Q: What is the target?

A: It is a YCII-related domain-containing protein from Pleosporales, possibly just one domain of it. The site is largely helical with an adjoining loop, and mixes charged and hydrophobic side chains.

Q: Here is the target sequence: MATGSAPLQEWLVIIPDHVGALNKRLAARPKHLEGLKKDREDLWLWGGAMLEEPIEPGSTDPPKMKGSAMLIGAKTKEEVIERVKKDVYVDEGVWDLEKIQIIPFKSALRKAL

And here is the starting binder, a nanobody: QVQLQESGGGLVQAGGSLRLSCAASGSLVNIYRMGWYRQAPGKQRELVAVILGRKINYADSVKGRFTISRDNAKNTVYLQMDSLRPEDTAVYYCNARLVGAPGVQYWGQGTQVTVSS

The two are predicted to dock like this:
Amino acid sequence: MATGSAPLQEWLVIIPDHVGALNKRLAARPKHLEGLKKDREDLWLWGGAMLEEPIEPGSTDPPKMKGSAMLIGAKTKEEVIERVKKDVYVDEGVWDLEKIQIIPFKSALRKAL
Amino acid sequence: QVQLQESGGGLVQAGGSLRLSCAASGSLVNIYRMGWYRQAPGKQRELVAVILGRKINYADSVKGRFTISRDNAKNTVYLQMDSLRPEDTAVYYCNARLVGAPGVQYWGQGTQVTVSS
């Protein structure tokens, strides 16, 4: 239940990377993950990398990532926009914000693989 | 749904300085990239300076002479132009790009900068 302000909404966020950004993404990823840890606990509900192709079982190669998908808890779409604009992936030329999709979402099922 | 208004252009002698302003209005939260371009007569419009996130980039021809800055409280981006040269003569345009709007750019109407020798 919301605690005295407008309730959080779920937002499905899909952000493709810029063409050719894989090396920049790999280099920036540690700072990106550290930034997520500093955000409020209920902002990043889940997230991960979009891939060019499925991971081969047993592979130790870095995945061929091409973007991010995540579920964000926020009161408004504007709050989502403000947070993604400030991410290190924007500063480092990873995320292509022109192609962002921000879609109001209602989770039905969530299970860990 | 963003409007951009440039100001601060004019005539100045070589070696002088000008400060351009670009005031933004409308759906400001959506702006993720703002910058300055310029177009001299008979030439293509070229990038001068841009703010993208926390990063700033300059065209090589203006590095060390021009400074882009932003005043978030006034929703205004500035271009401080020092050590001006006759080849800096152009119409200067403010530009903005918005999240979620592929291929869409917003432009001001431009402000003339003329540098006399």

Numbering sequentially along each chain, with no antibody scheme, how do they meet?

A: Every structure and outcome here is predicted, and none is measured. The binder's CDR1 lies against target E78, I81, E82 and K85 and reaches loop residues L97 and E98. CDR2 meets target K86 and V90 to E92, while CDR3 mainly follows the target loop from L97 to K99.

Q: What happens to binding with the binder mutation I31->Y?

A: It likely drops sharply. In CDR1, I31 hydrogen-bonds through its backbone to target K85, and the tyrosine candidate cannot be placed reliably. The larger ring may disturb that backbone's position.

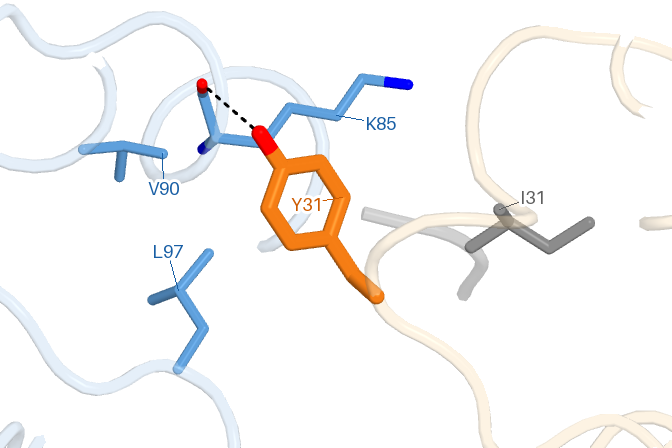
I31->Y is shown with the old side chain gray, the new one orange, and target K85, V90 and L97 blue. Here and below, any dashes link polar atoms that lie close in one sampled model; the discussion ignores those that don't recur across predictions.

Q: Should Y32->E go into affinity maturation?

A: No; it is predicted to undermine binding severely. Y32 in CDR1 rests against target L97 and E98 and hydrogen-bonds to E98. Glutamate yields no dependable pose, perhaps because it removes the ring and brings like charges together.

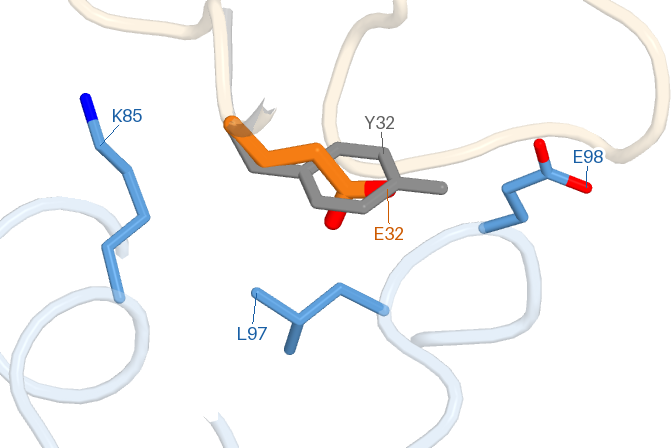
Y32->E is overlaid on the earlier pose beside target K85, L97 and E98.

Q: How does Y32->M rate: helps, hurts, or neutral?

A: It hurts predicted binding badly, and again no clear pose emerges. Methionine is uncharged, so repulsion cannot explain both results; a flexible chain may be a poor substitute for a flat ring against target L97 and E98.

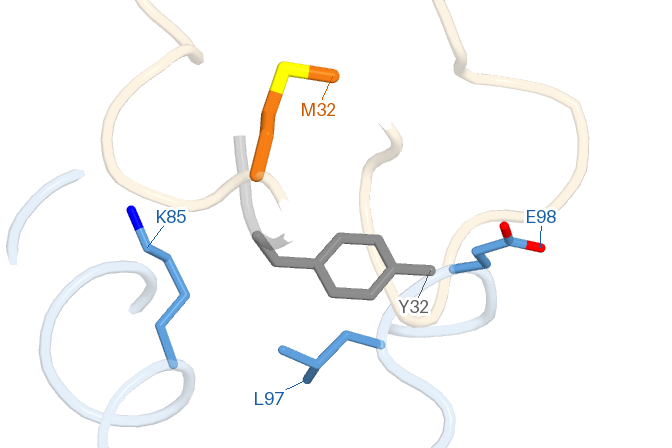
Y32->M is overlaid on the earlier pose beside target K85, L97 and E98.

Q: What does V29->L do to binding?

A: It likely weakens it greatly. V29 in CDR1 nestles among target E78, I81 and E82, with a backbone hydrogen bond to K85. Leucine leaves the binder's placement uncertain, possibly because it is too long to sit against this helix.

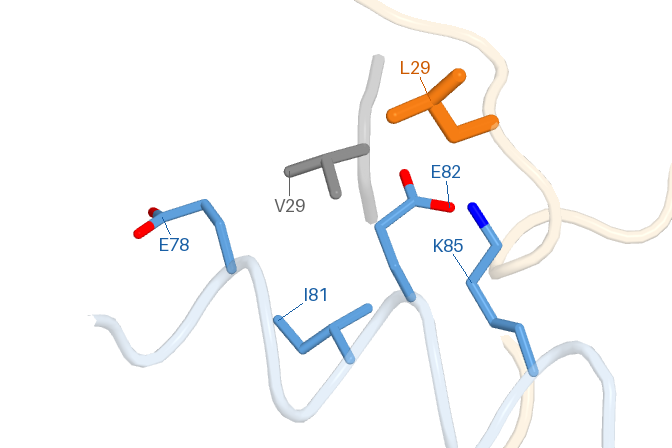
V29->L is overlaid on the earlier pose near target E78, I81, E82 and K85.

Q: Is V29->I worth carrying forward?

A: No; computed binding is far worse, so the start remains the running best. Isoleucine keeps valine's branching near the backbone, yet gives no trustworthy pose. The space against the target helix seems too tight for even one more carbon.

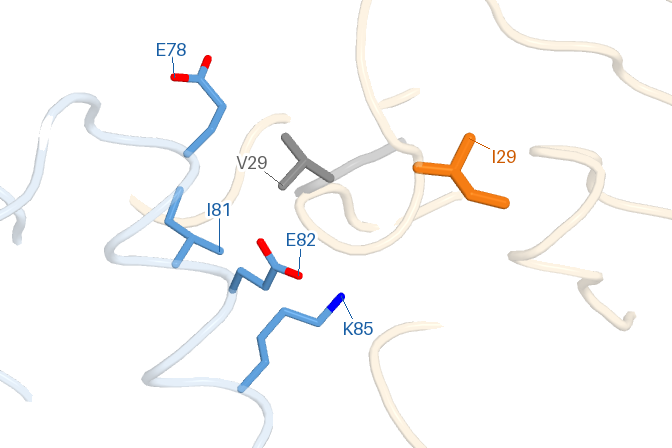
V29->I is shown with target E78, I81, E82 and K85.

Q: Does Y32->F help, hurt, or neither?

A: It helps predicted binding and becomes the running best. Phenylalanine gives up the hydrogen bond to target E98, keeps the packing against L97 and E98, and adds contact with K85. This suggests that the ring is what matters, and that it settles better without its hydroxyl.

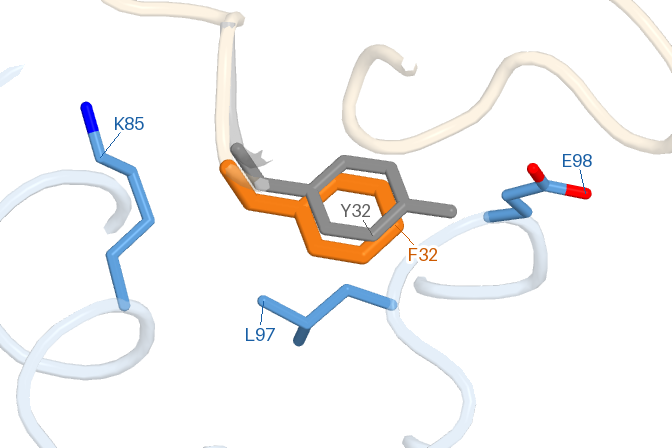
Y32->F is shown with target K85, L97 and E98.

Q: With F32 in place, what happens in the L52->W candidate?

A: Binding likely stays put, so L52 remains. This CDR2 leucine leans on target V90. Tryptophan does too, and adds hydrogen bonds to the backbone of V90 and D91, but these bring no evident gain.

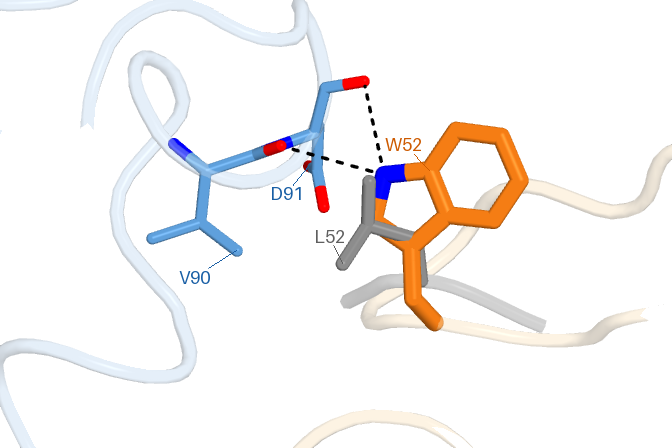
L52->W is shown with target V90 and D91.

Q: Should G53->K be adopted?

A: No; it is expected to weaken binding. G53 in CDR2 only grazes target K85, V90 and D91. Lysine gains packing against K86 and a backbone hydrogen bond to D91, but placing a positive charge near two target lysines may cost more than those contacts return.

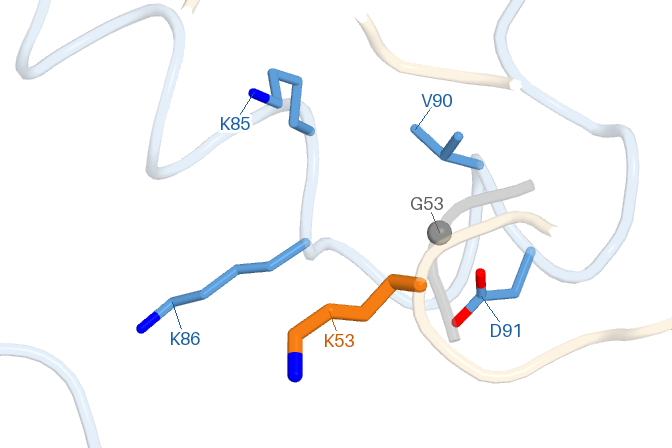
G53->K is shown with target K85, K86, V90 and D91.

Q: How would you rate G103->K?

A: It hurts modelled binding. G103 in CDR3 makes a backbone hydrogen bond to target E98, whereas lysine hardly reaches that residue, and binder P102 loses its contact with target K99. Glycine may allow a loop shape that lysine disfavors.

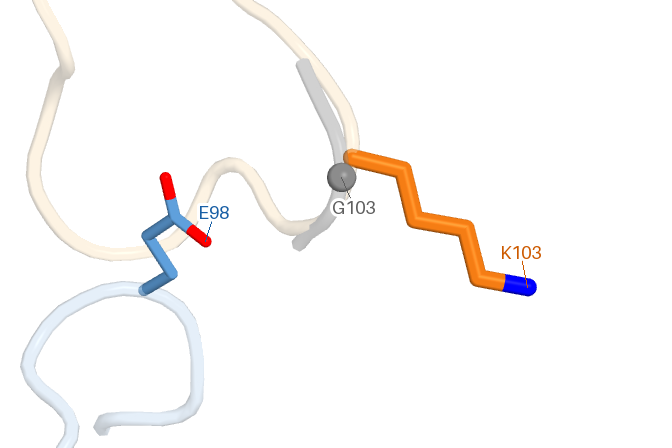
G103->K is shown with target E98.

Q: Where does binding go with I31->L?

A: It likely falls a long way. With no reliable pose, the backbone bond to target K85 cannot be confirmed. Since leucine matches isoleucine in size and tyrosine also fares poorly, the position may depend on isoleucine's particular shape.

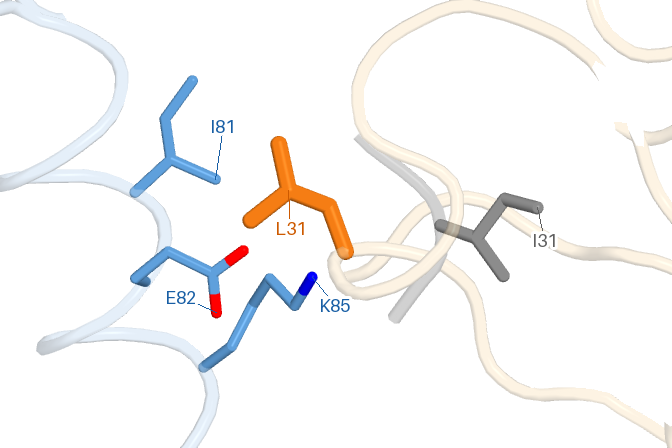
I31->L is overlaid on the earlier pose near target I81, E82 and K85.

Q: Does L28->Y belong in affinity maturation?

A: No; predicted binding suffers heavily. L28 in CDR1 merely brushes target K85, yet the tyrosine candidate has no convincing placement. So slight a contact does not explain the loss.

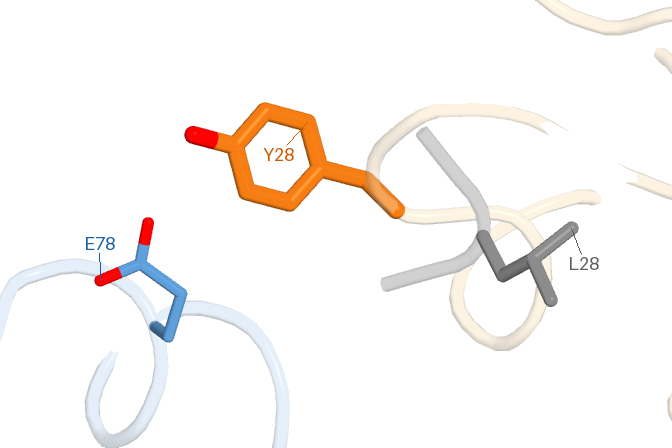
L28->Y is overlaid on the earlier pose near target E78.

Q: Is R97->Y helpful, harmful, or neutral?

A: Neutral in the predictions, so R97 stays. This CDR3 arginine forms a salt bridge with target E98. Tyrosine lies against E98 instead, and binder P102 loses contact with target K99. The new packing may roughly offset those losses.

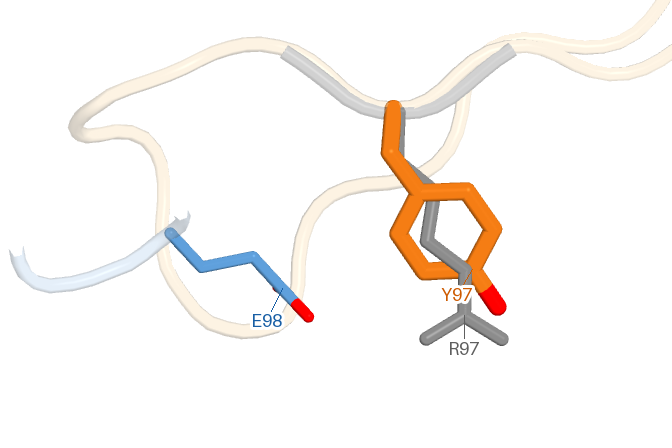
R97->Y is shown with target E98.

Q: What happens to binding with N30->V?

A: It likely declines steeply. N30 in CDR1 has only glancing contact with target I81, and valine leaves the pose unresolved. The contacts offer no explanation, though asparagine can adopt backbone angles that are difficult for valine.

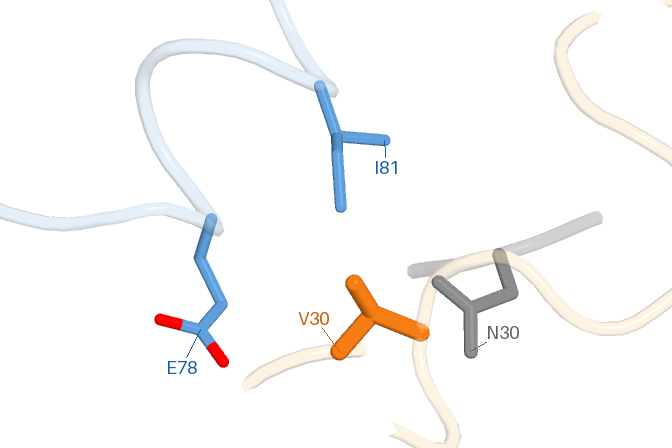
N30->V is shown with target E78 and I81.

Q: Should F32->K be taken forward?

A: No; binding is expected to be much weaker. The binder loses the ring that lies against target K85, L97 and E98, and no credible pose remains. As with glutamate and methionine, the missing aromatic surface is a plausible cause.

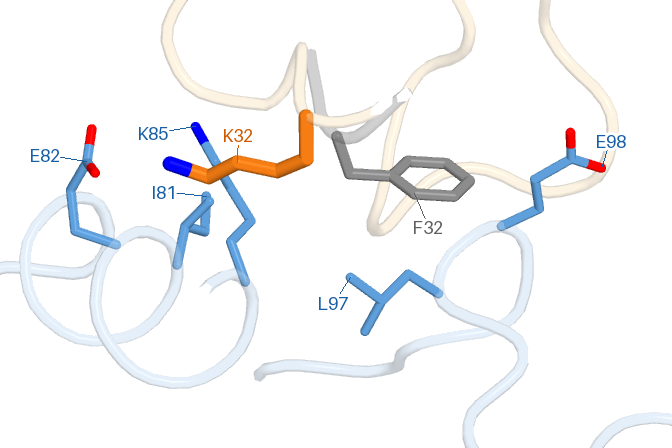
F32->K is overlaid on the earlier pose near target I81, E82, K85, L97 and E98.

Q: What is the verdict on G53->F?

A: It helps computed binding and joins F32 in the running best. Where glycine made little contact, phenylalanine rests on target K86 and forms a backbone hydrogen bond to D91. Binder K55 gains a backbone bond to D91 too, while binder L52 leaves target V90. Lysine at position 53 makes the same direct contacts, so the advantage may lie in covering K86 with an uncharged ring.

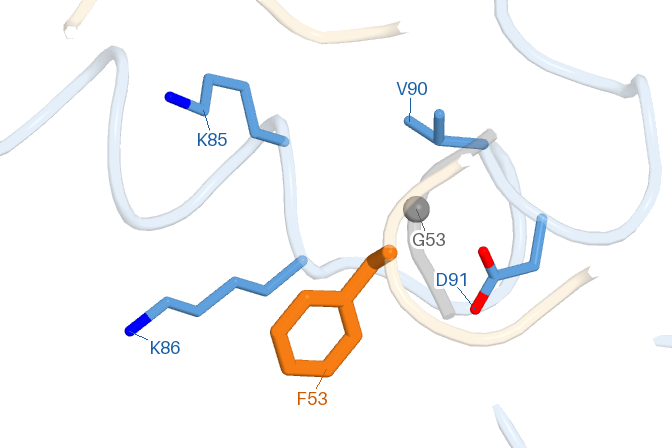
G53->F is shown with target K85, K86, V90 and D91.

Q: On that background, how does binding respond to R54->S?

A: It likely holds steady, so R54 is kept. In the running best, this CDR2 arginine bonds to target D91 only through its backbone. Serine retains that bond and adds another to D91, while binder K55 loses its salt bridge with target E92, possibly an even trade.

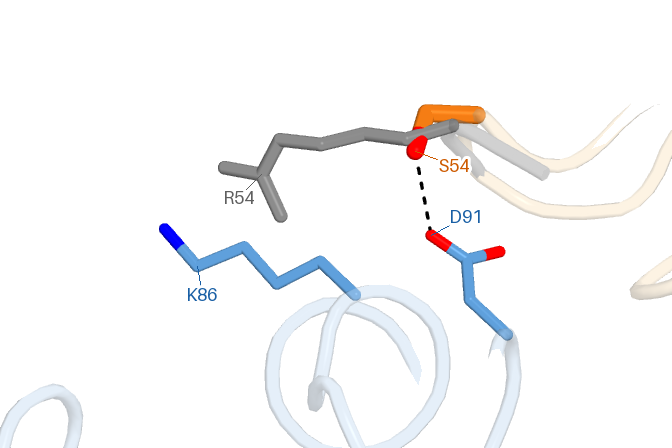
R54->S is shown with target K86 and D91.

Q: Should R97->K go into affinity maturation?

A: It is optional; predicted binding is about the same, and the running best is unchanged. Lysine preserves the positive charge and the salt bridge with target E98. The bridge from binder K55 to target E92 disappears at no apparent cost.

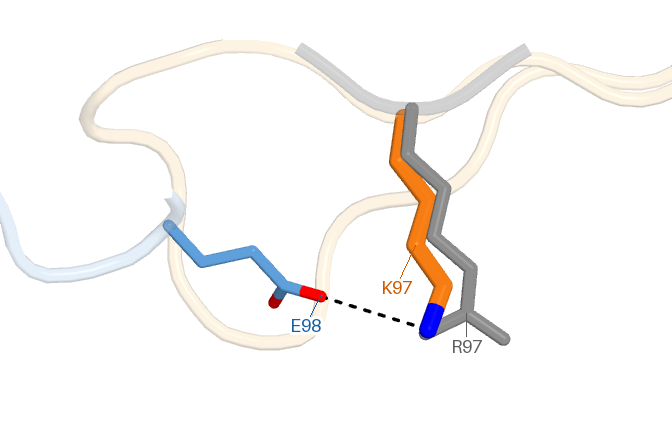
R97->K is shown with target E98.

Q: Which design is best overall?

A: The one carrying Y32->F/G53->F. It is predicted to bind far better than the start, with moderate confidence in the modelled interface. Its sequence is: QVQLQESGGGLVQAGGSLRLSCAASGSLVNIFRMGWYRQAPGKQRELVAVILFRKINYADSVKGRFTISRDNAKNTVYLQMDSLRPEDTAVYYCNARLVGAPGVQYWGQGTQVTVSS

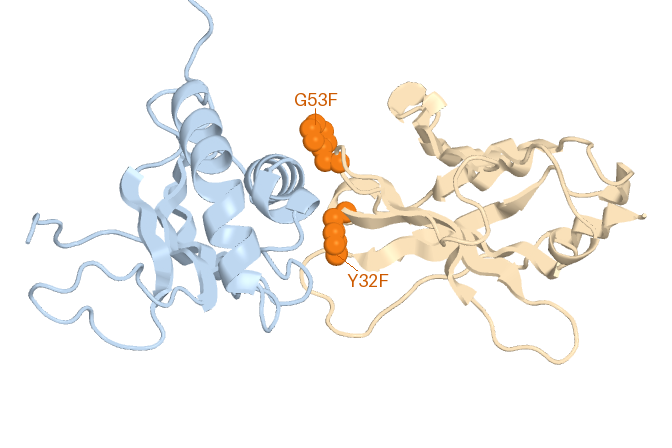
The whole final complex is shown with the target pale blue, the binder pale orange, and the Y32->F/G53->F side chains as orange spheres.

Q: What does this target want from a binder?

A: The predictions favor phenylalanine at binder position 32, against target K85, L97 and E98, and at 53, against target K86. Lysine and glutamate have hydrocarbon stretches behind their charged tips, which may explain why nonpolar rings suit so charged a site.

Much of the remaining interface rests on backbone hydrogen bonds: binder V29 and I31 to target K85, binder 53 to 55 to target D91, and binder G100, A101 and G103 to the target loop at L97 and E98. Binder V99 and P102 add packing. Positions 52, 54 and 97 tolerate the substitutions tried, without clear benefit.

The predictions also favor keeping binder L28, V29, N30 and I31, since even conservative swaps at 29 and 31 are costly. They argue against nonaromatic residues at 32 and against lysine at 53 or 103.